Q: The target is a DUF192 domain-containing protein from Paracoccus, or possibly one domain of it: MVEVSVEIADTPETRAQGLMFRRELQRGKGMLFIYETPQPVSFWMRNTLIPLDMIFIDARGEVRHVHTMARPLDETSIPGAAPGDVAPERLMVLEVPGGDAARLGIRPGMALSHPRLPQEAALSPCD

The starting design is an 80-residue minibinder: MKVEHVKKLPGDNLLVRTDDNRIYLFFREVIDGKPYYDVQEQDANSGVPVKAKYRVPAEEVKDGKPSVEDIEEIIRKVRQ

The predicted pose of the binder on its target:
Amino acid sequence: MVEVSVEIADTPETRAQGLMFRRELQRGKGMLFIYETPQPVSFWMRNTLIPLDMIFIDARGEVRHVHTMARPLDETSIPGAAPGDVAPERLMVLEVPGGDAARLGIRPGMALSHPRLPQEAALSPCD
Amino acid sequence: MKVEHVKKLPGDNLLVRTDDNRIYLFFREVIDGKPYYDVQEQDANSGVPVKAKYRVPAEEVKDGKPSVEDIEEIIRKVRQ
């Protein structure tokens, strides 16, 4: 079992700001972006000063794609789905310090348990 | 269209929300010694950038201290 302590970004404003201008993020901590409905997402590193891993999670809580070591200040768009993914919709994105996905063993196919997931559809429900 | 909230970010950057719940990021850049704002709309519901950068000379917005009216004018241009 892997635990990450998160700040929540669940409004348009908090999602837009994300982790911009942060000079540090401790290992085992992150930011969980939560959308109102599943949708395709893309991220970027503009004004983001630390390297990040991005973990893209669908409405069932399944990790569908992991982008490792996003480069600080890189304005290239990072899609939330690998090429050819026929189900590209994501409900949540977890950002952690660059390298933490590997350190914690987070990989596609794992299931997130979180109360903000629809519990009836969740692969790993909270109860 | 009205601006509902302006949040100042480090580096004289701005995060702006309009009354129709759209998000604009105003990034202050210096290019060839001249200050500009790169203005980009971000989709409020998906977090995906929805428009290319729109660049405005910073002198049109009082040296990085734009009034709400200045911000609204710039956003109207971005929406065109």
């Amino acid at each position: 079992m892997v635990e990450v302590s998160v700040e929540i970004a669940d409004t348009p404003e908090t999602r837009a700001q994300g982790l911009m201008f942060r000079r540090e993020l401790q290992r085992g901590k992150g930011m969980l972006f939560i959308y109102e409905t599943p949708q395709p997402v893309s991220f970027w590193m503009r004004n983001t000063l630390i390297p990040l891993d991005m973990i893209f999670i669908d409405a069932r809580g399944e990790v569908r794609h992991v982008h490792t070591m996003a480069r600080p200040l890189d304005e290239t768009s990072i899609p939330g789905a690998a090429p050819g993914d026929v189900a590209p919709e994501r409900l949540m994105v977890l950002e952690v310090p660059g390298g933490d996905a590997a350190r914690l063993g987070i990989r596609p196919g794992m299931a997130l348990s979180h109360p903000r997931l629809p519990q009836e559809a969740a692969l790993s429900p909270c109860d | 269209m009205k601006v509902e909230h302006v949040k100042k970010l480090p580096g004289d950057n701005l995060l702006v929300r309009t009354d129709d719940n759209r998000i604009y990021l105003f990034f202050r850049e210096v290019i060839d010694g001249k200050p500009y704002y790169d203005v980009q709309e971000q989709d409020a519901n998906s977090g995906v950038p929805v428009k290319a950068k729109y660049r405005v000379p910073a002198e049109e917005v009082k040296d990085g201290k734009p009034s709400v009216e200045d911000i609204e004018e710039i956003i109207r241009k971005v929406r065109q």

What is the site like?

A: It has a helical part, with the target's Pro12, Glu13, Ala16 and Gln17. The rest is loops, which supply hydrophobic and aromatic residues such as Met20, Phe21, Tyr35 and Trp44, polar ones such as Ser42 and Ser77, and the charged Arg46 and Glu75. All structures and outcomes here are computed, so experiments might show something different. The starting design is our current lead, though the prediction cannot place it reliably on the target.

Q: Do the binder changes Arg17→Asp and Glu29→Met together push affinity up or down?

A: Down, by prediction. They reverse a charge on the second strand and remove one from the third. The binder has no reliable placement before or after, so contacts cannot explain the drop. Neither change is kept.

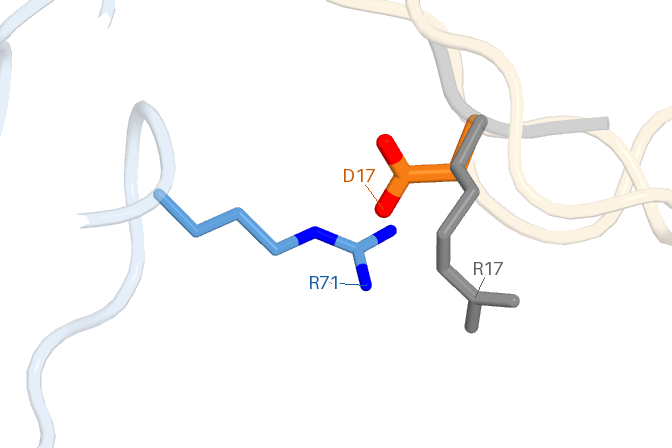
Arg17→Asp near target Arg71, with the old binder laid onto the new pose; the old side chain is gray, the new one orange and target residues blue. These views use one predicted model apiece and draw its polar contacts as dashes; only those that persist from model to model count as bonds in the text.

Q: Verdict on Asn13→Lys?

A: Predicted to be detrimental. A short, neutral amide on the second strand becomes a long, positive side chain. With the docking still uncertain, there is no identifiable partner for that charge. Asn13 stays.

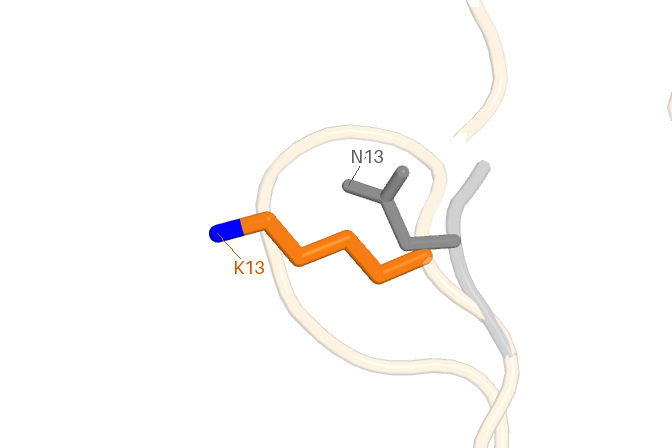
Asn13→Lys, with no target residue close enough to be drawn.

Q: Briefly: Leu25→Lys with Phe27→Asn, and binding?

A: The pair impairs modelled binding. Two hydrophobic side chains on the third strand turn polar, which could remove a surface useful for packing. That is only a guess without a dependable pose, and both changes are dropped.

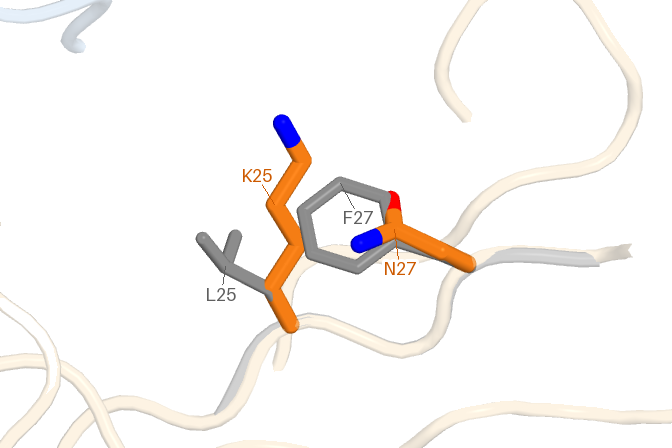
Leu25→Lys and Phe27→Asn, with no target residue near enough to show.

Q: Is Leu9→Val a favourable change for binding the target?

A: No, it is predicted to be unfavourable. Valine keeps this first-strand position hydrophobic but has less reach. Neither version docks convincingly, so I cannot point to a lost contact. Leu9 remains.

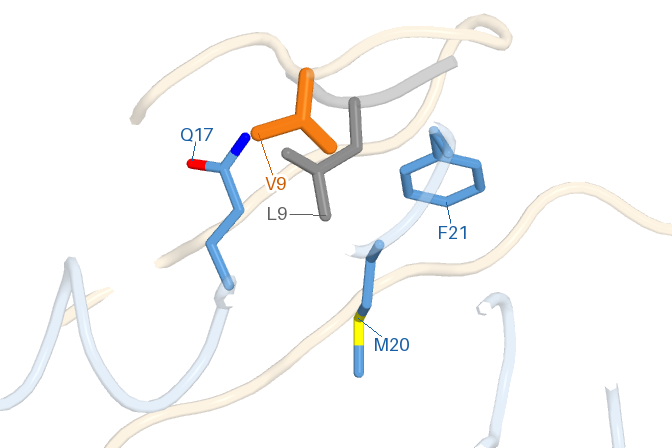
Leu9→Val beside target Gln17, Met20 and Phe21.

Q: Which way does Pro10→Met push affinity?

A: Down, in the prediction. Methionine releases the backbone constraint that proline imposes on the first strand and adds a flexible side chain. The binder still finds no settled position, leaving the cause open. Proline stays.

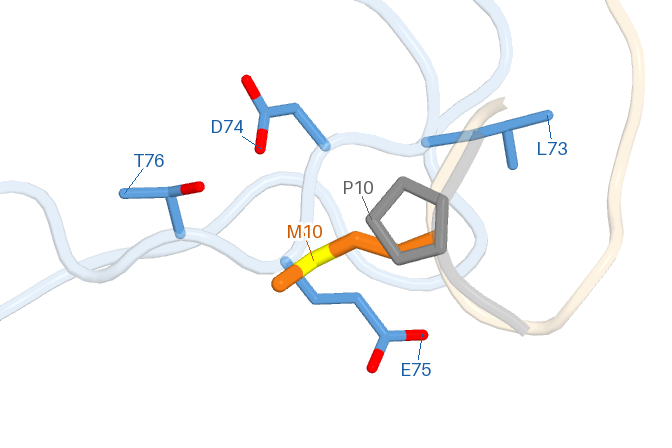
Pro10→Met near target Leu73, Asp74, Glu75 and Thr76.

Q: Your verdict on Leu15→Phe?

A: Detrimental, as computed. A larger, flat aromatic ring replaces leucine on the second strand, but the added hydrophobic surface yields no trustworthy interface. The current lead keeps Leu15.

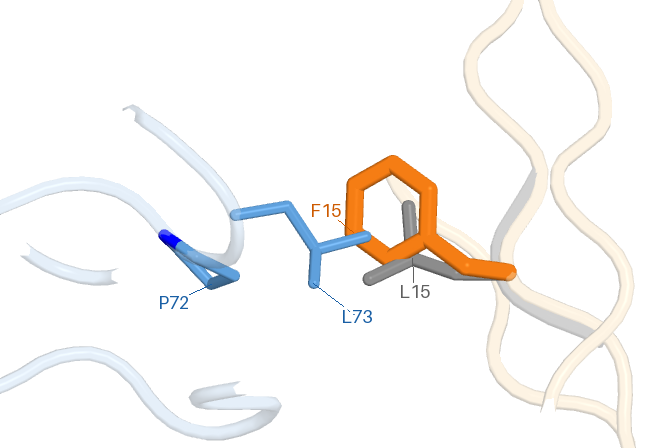
Leu15→Phe near target Pro72 and Leu73.

Q: In short, what does Ala44→Phe do to binding?

A: It is expected to impair it. This binder loop position goes from a methyl group to a bulky ring. Crowding is conceivable, but both poses are too uncertain to show it. Alanine stays.

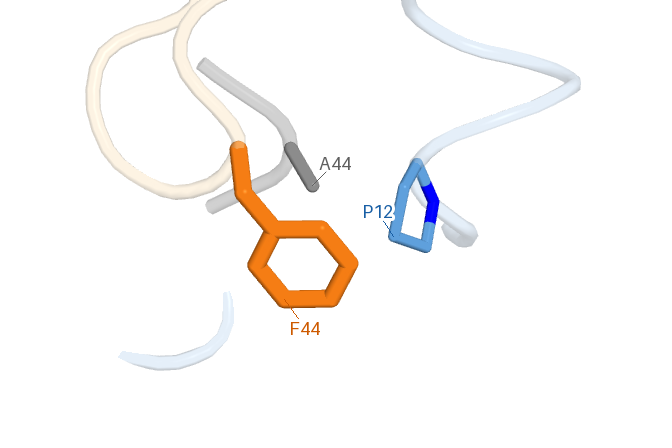
Ala44→Phe next to target Pro12.

Q: Would Leu25→Met with Gln40→Glu be favourable?

A: Neither favourable nor harmful, by prediction. The third strand keeps a hydrophobic side chain of similar size, and the fourth gains a negative charge. The docking remains unresolved, and the pair is not adopted.

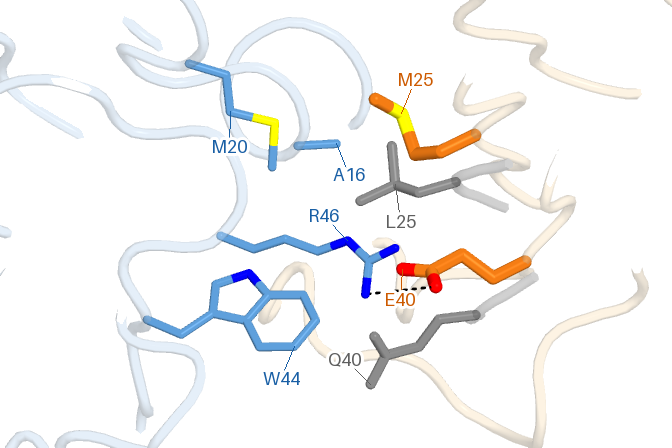
Leu25→Met and Gln40→Glu with target Ala16, Met20, Trp44 and Arg46.

Q: Does Leu25→Ile move affinity up or down?

A: Down, according to the prediction. Isoleucine has the same atoms as leucine but branches closer to the backbone, so shape may matter at this third-strand position. There are no reliable contacts to confirm that, and leucine stays.

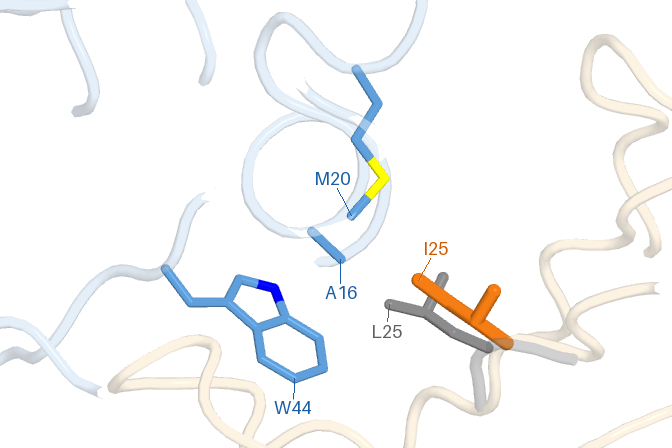
Leu25→Ile near target Ala16, Met20 and Trp44.

Q: And the verdict on Asp38→Asn?

A: Computed to be detrimental. The fourth-strand side chain keeps roughly its shape and loses its negative charge. The charge may be useful, though neither design is placed well enough to show how. Asp38 is retained.

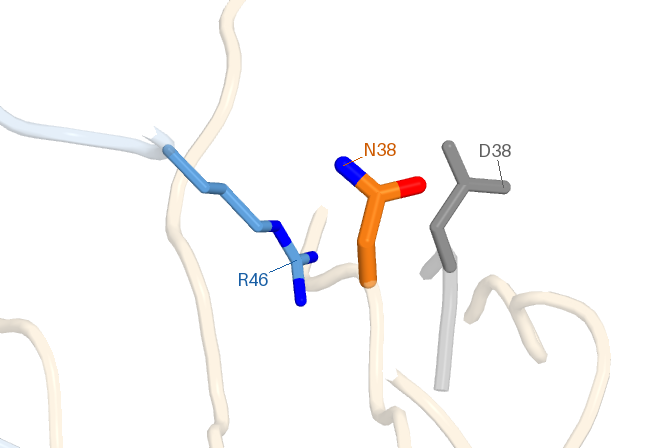
Asp38→Asn near target Arg46.

Q: Briefly, how does Ile23→Trp affect binding?

A: It impairs predicted binding. Tryptophan adds a great deal of bulk to the third strand without settling the binder on the target, so the reason is unclear. The starting design remains the current lead.

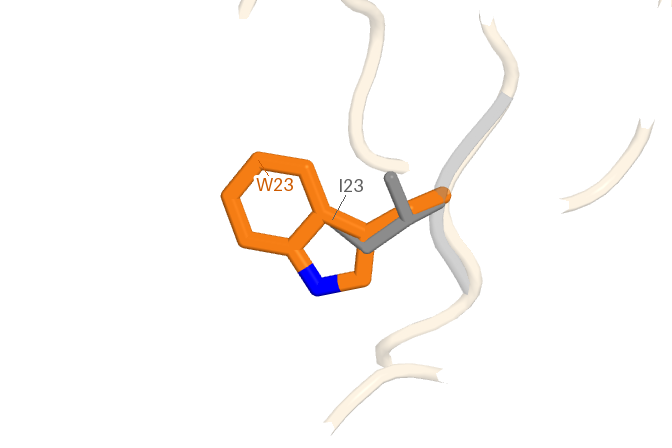
Ile23→Trp, with no target residue within drawing range.

Q: Could you say whether Gly47→Ser is favourable?

A: Yes, it is predicted to be favourable. The binder now takes a defined pose, with the backbone of its loop residue Ser47 hydrogen-bonded to the backbone of target Ser42. That bond does not use the serine hydroxyl, so the benefit may come from restricting a loop that glycine leaves too mobile. This variant becomes the current lead.

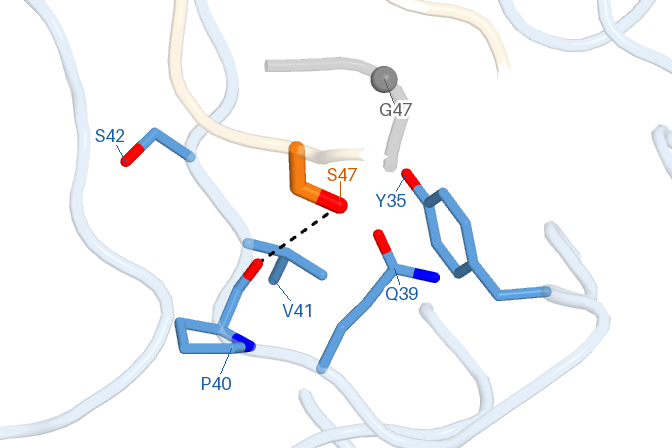
Gly47→Ser with target Tyr35, Gln39, Pro40, Val41 and Ser42.

Q: Do Leu25→His and Gln42→Asn together send affinity up or down?

A: Up, as modelled. On the binder's third strand, Leu25 has no consistent contact, whereas His25 rests against target Ala16 and Met20. On the fourth, the shorter Asn42 lies against target Ala16, as glutamine does.

Elsewhere, binder His5 gains a hydrogen bond to target Glu13, and binder Phe27 comes to pack against target Trp44. In exchange, target Arg46 loses its salt bridge to binder Asp38 and its hydrogen bond to binder Gln40. The flat histidine ring may suit this nonpolar patch, but neither change is tested alone, so the credit is shared. Both enter the current lead.

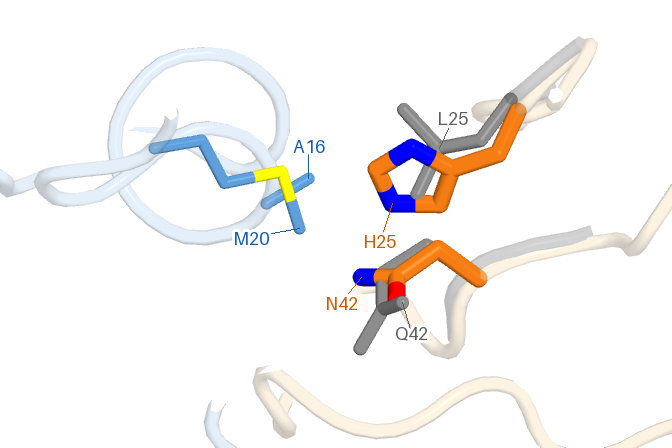
Leu25→His and Gln42→Asn beside target Ala16 and Met20.

Q: Verdict on Asp38→Asn in this background?

A: Strongly detrimental, by prediction. Binder Asp38 has no persistent target contact in the current lead, yet with asparagine the pose is no longer reliable. The contacts do not explain this. Since the same change is also unfavourable in the starting design, the charge may help through longer-range attraction or by supporting the binder's fold. Asp38 stays.

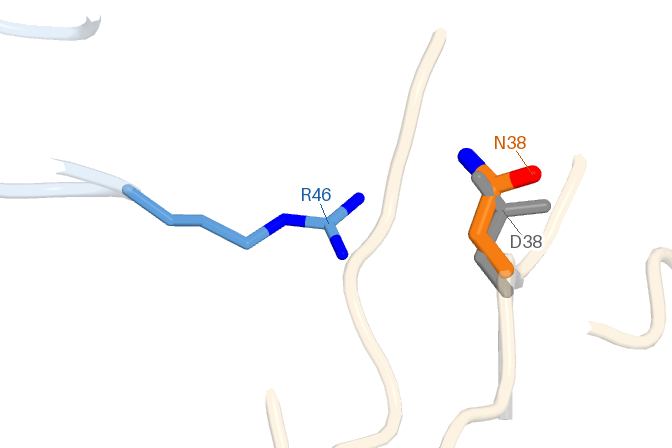
Asp38→Asn and the nearby target Arg46.

Q: In brief: Lys7→Ala with Ala44→Leu, and binding?

A: Predicted binding is severely impaired. In the current lead, Lys7 on the first strand hydrogen-bonds to target Gln17. Ala44, in the binder's loop, sits against target Pro12 and makes a backbone hydrogen bond to target Arg15. The variant has no dependable pose.

Alanine cannot replace lysine's side-chain bond, and leucine may be too large for the loop position, which would fit the earlier result with phenylalanine. Either change could be responsible, and neither is kept.

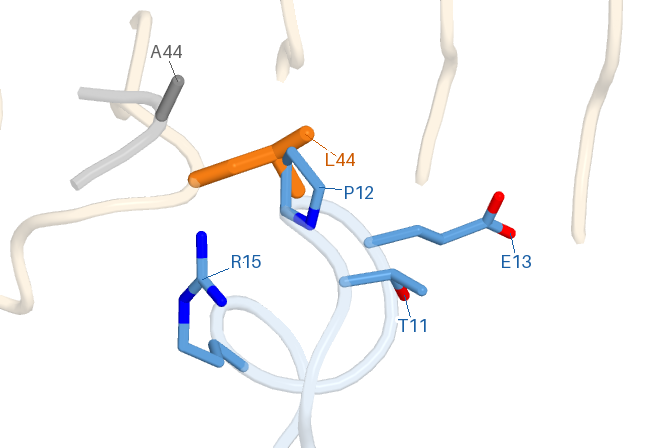
Ala44→Leu near target Thr11, Pro12, Glu13 and Arg15, with the variant laid onto the earlier design's pose.

Q: Is Glu29→Leu favourable for binding the target?

A: No, unfavourable in the prediction. Glu29, on the third strand, forms a salt bridge with target Arg46 while lying near the like-charged target Glu75. Leucine removes both interactions and finds no lasting contact of its own. Binder His25 gains a hydrogen bond to the backbone of target Ala16, apparently too little to compensate. The salt bridge seems worth the nearby repulsion, and Glu29 stays.

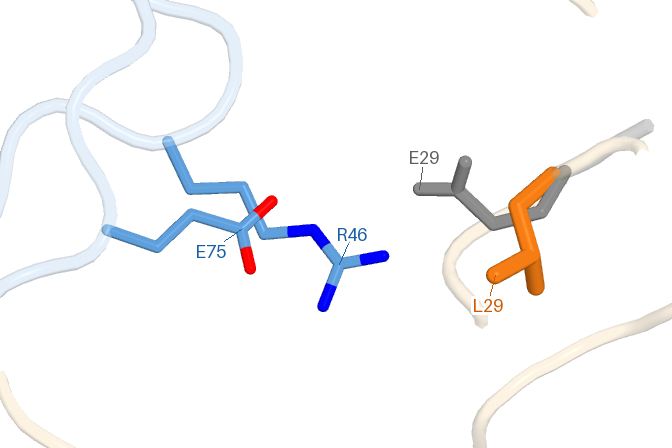
Glu29→Leu with target Arg46 and Glu75.

Q: Up or down for affinity with Phe27→Trp?

A: Down, as computed. Phe27, also on the third strand, nestles against target Met20, Trp44 and Arg46, while tryptophan keeps only the Arg46 contact. Binder His25 leaves target Ala16 and Met20 to pack against and hydrogen-bond to target Arg46, and the salt bridge from binder Glu29 is lost. Binder Asn13 gains a hydrogen bond to target Asn47.

The larger ring seems to rearrange its neighbours, trading well-fitted packing for polar contacts that do not make up for it. Phenylalanine stays.

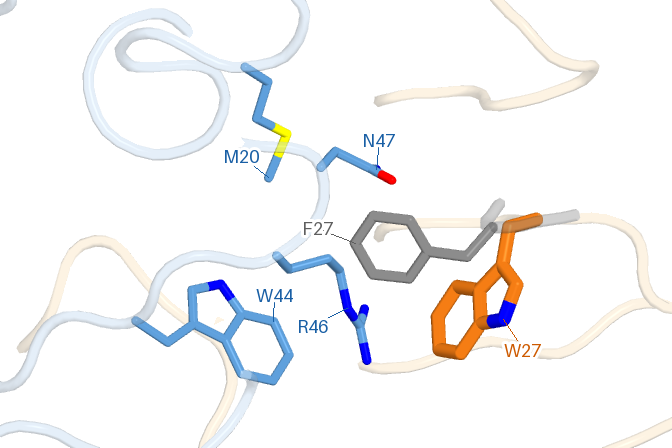
Phe27→Trp among target Met20, Trp44, Arg46 and Asn47.

Q: What is the verdict on Asn13→Asp with Leu15→Met?

A: Highly detrimental, in the prediction. Both positions are on the second strand, where Asn13 only grazes target Phe21 and Asn47, and Leu15 leans on target Gln17. After the changes, the binder cannot be placed with confidence. A charge beside an aromatic ring may be costly, or flexible methionine may pack less well than leucine. This variant cannot separate those explanations, and the current lead is unchanged.

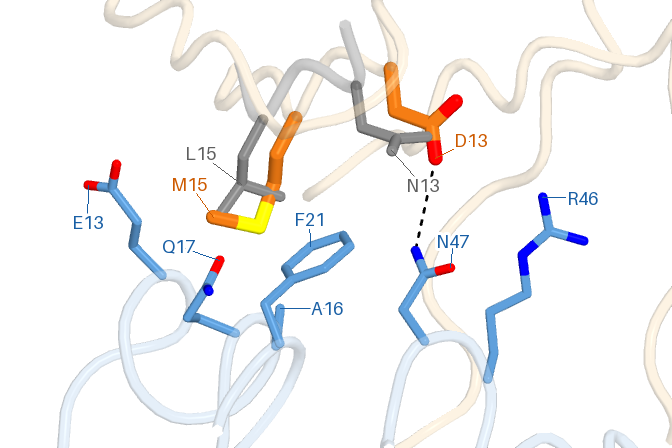
Asn13→Asp and Leu15→Met with target Glu13, Ala16, Gln17, Phe21, Arg46 and Asn47.

Q: Briefly: Val48→Pro and binding?

A: It greatly improves predicted binding. Val48, in the binder's loop, touches target Ser42, Phe43 and Trp44, whereas Pro48 rests only on Trp44. Around it, binder Ala44 gains packing against target Tyr35 and Val41, and binder Ser47 gains a hydrogen bond to target Ser77. Binder Asn45 gives up its packing against target Gln39.

Proline's ring suits an aromatic face and restricts the backbone, so it probably holds the loop in a shape that fits better as a whole. This variant becomes the current lead.

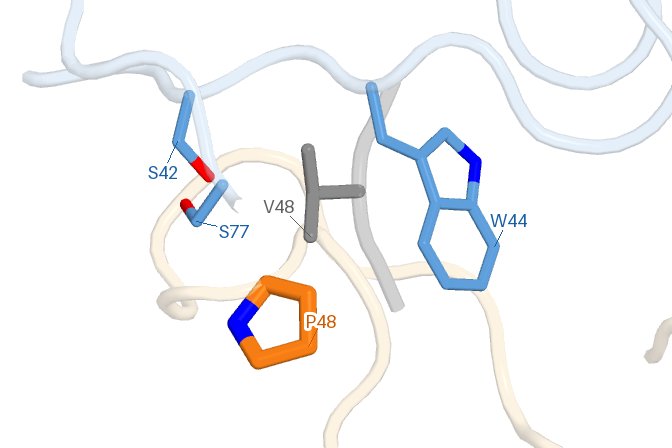
Val48→Pro near target Ser42, Trp44 and Ser77, with the old binder laid onto the new pose.

Q: Which design comes out best overall?

A: That last variant, which carries Leu25→His, Gln42→Asn, Gly47→Ser and Val48→Pro. It is predicted to bind far better than the starting design, and its modelled interface is confident.

Its sequence is: MKVEHVKKLPGDNLLVRTDDNRIYHFFREVIDGKPYYDVQENDANSSPPVKAKYRVPAEEVKDGKPSVEDIEEIIRKVRQ

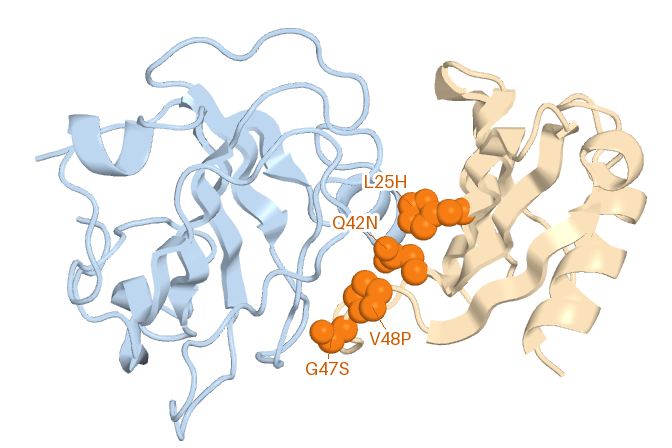
The final complex, with the target pale blue, the binder pale orange and the side chains that differ from the start as orange spheres.

Q: So what does this target want from a binder?

A: The predictions favour a sheet that covers the target's helix and nearby loops, together with a well-constrained binder loop.

On the sheet, they favour polar partners for the helix: binder His5 and Arg17 pair with target Glu13, and binder Lys7 with target Gln17. Packing comes from binder Leu9, Pro10 and Asn13 against target Phe21, from binder Leu15 and Ile23 along the helix, and from binder His25 and Asn42 against target Ala16. Binder position 27 suits a phenylalanine-sized ring among target Met20, Trp44 and Arg46, and position 29 suits an acid that can pair with that arginine.

In the binder's loop, they favour a small Ala44 against target Tyr35 and Val41, backbone hydrogen bonds to target Ser42, and polar Asn45 and Ser47 for target Gln39 and Ser77. Binder Pro48, Pro49 and Val50 then supply compact nonpolar surface against target Trp44.

The predictions argue against extra bulk at binder positions 27 and 44, against glycine at 47, and against removing the negative charge at 29 or 38, even though Asp38 makes no steady contact with the target.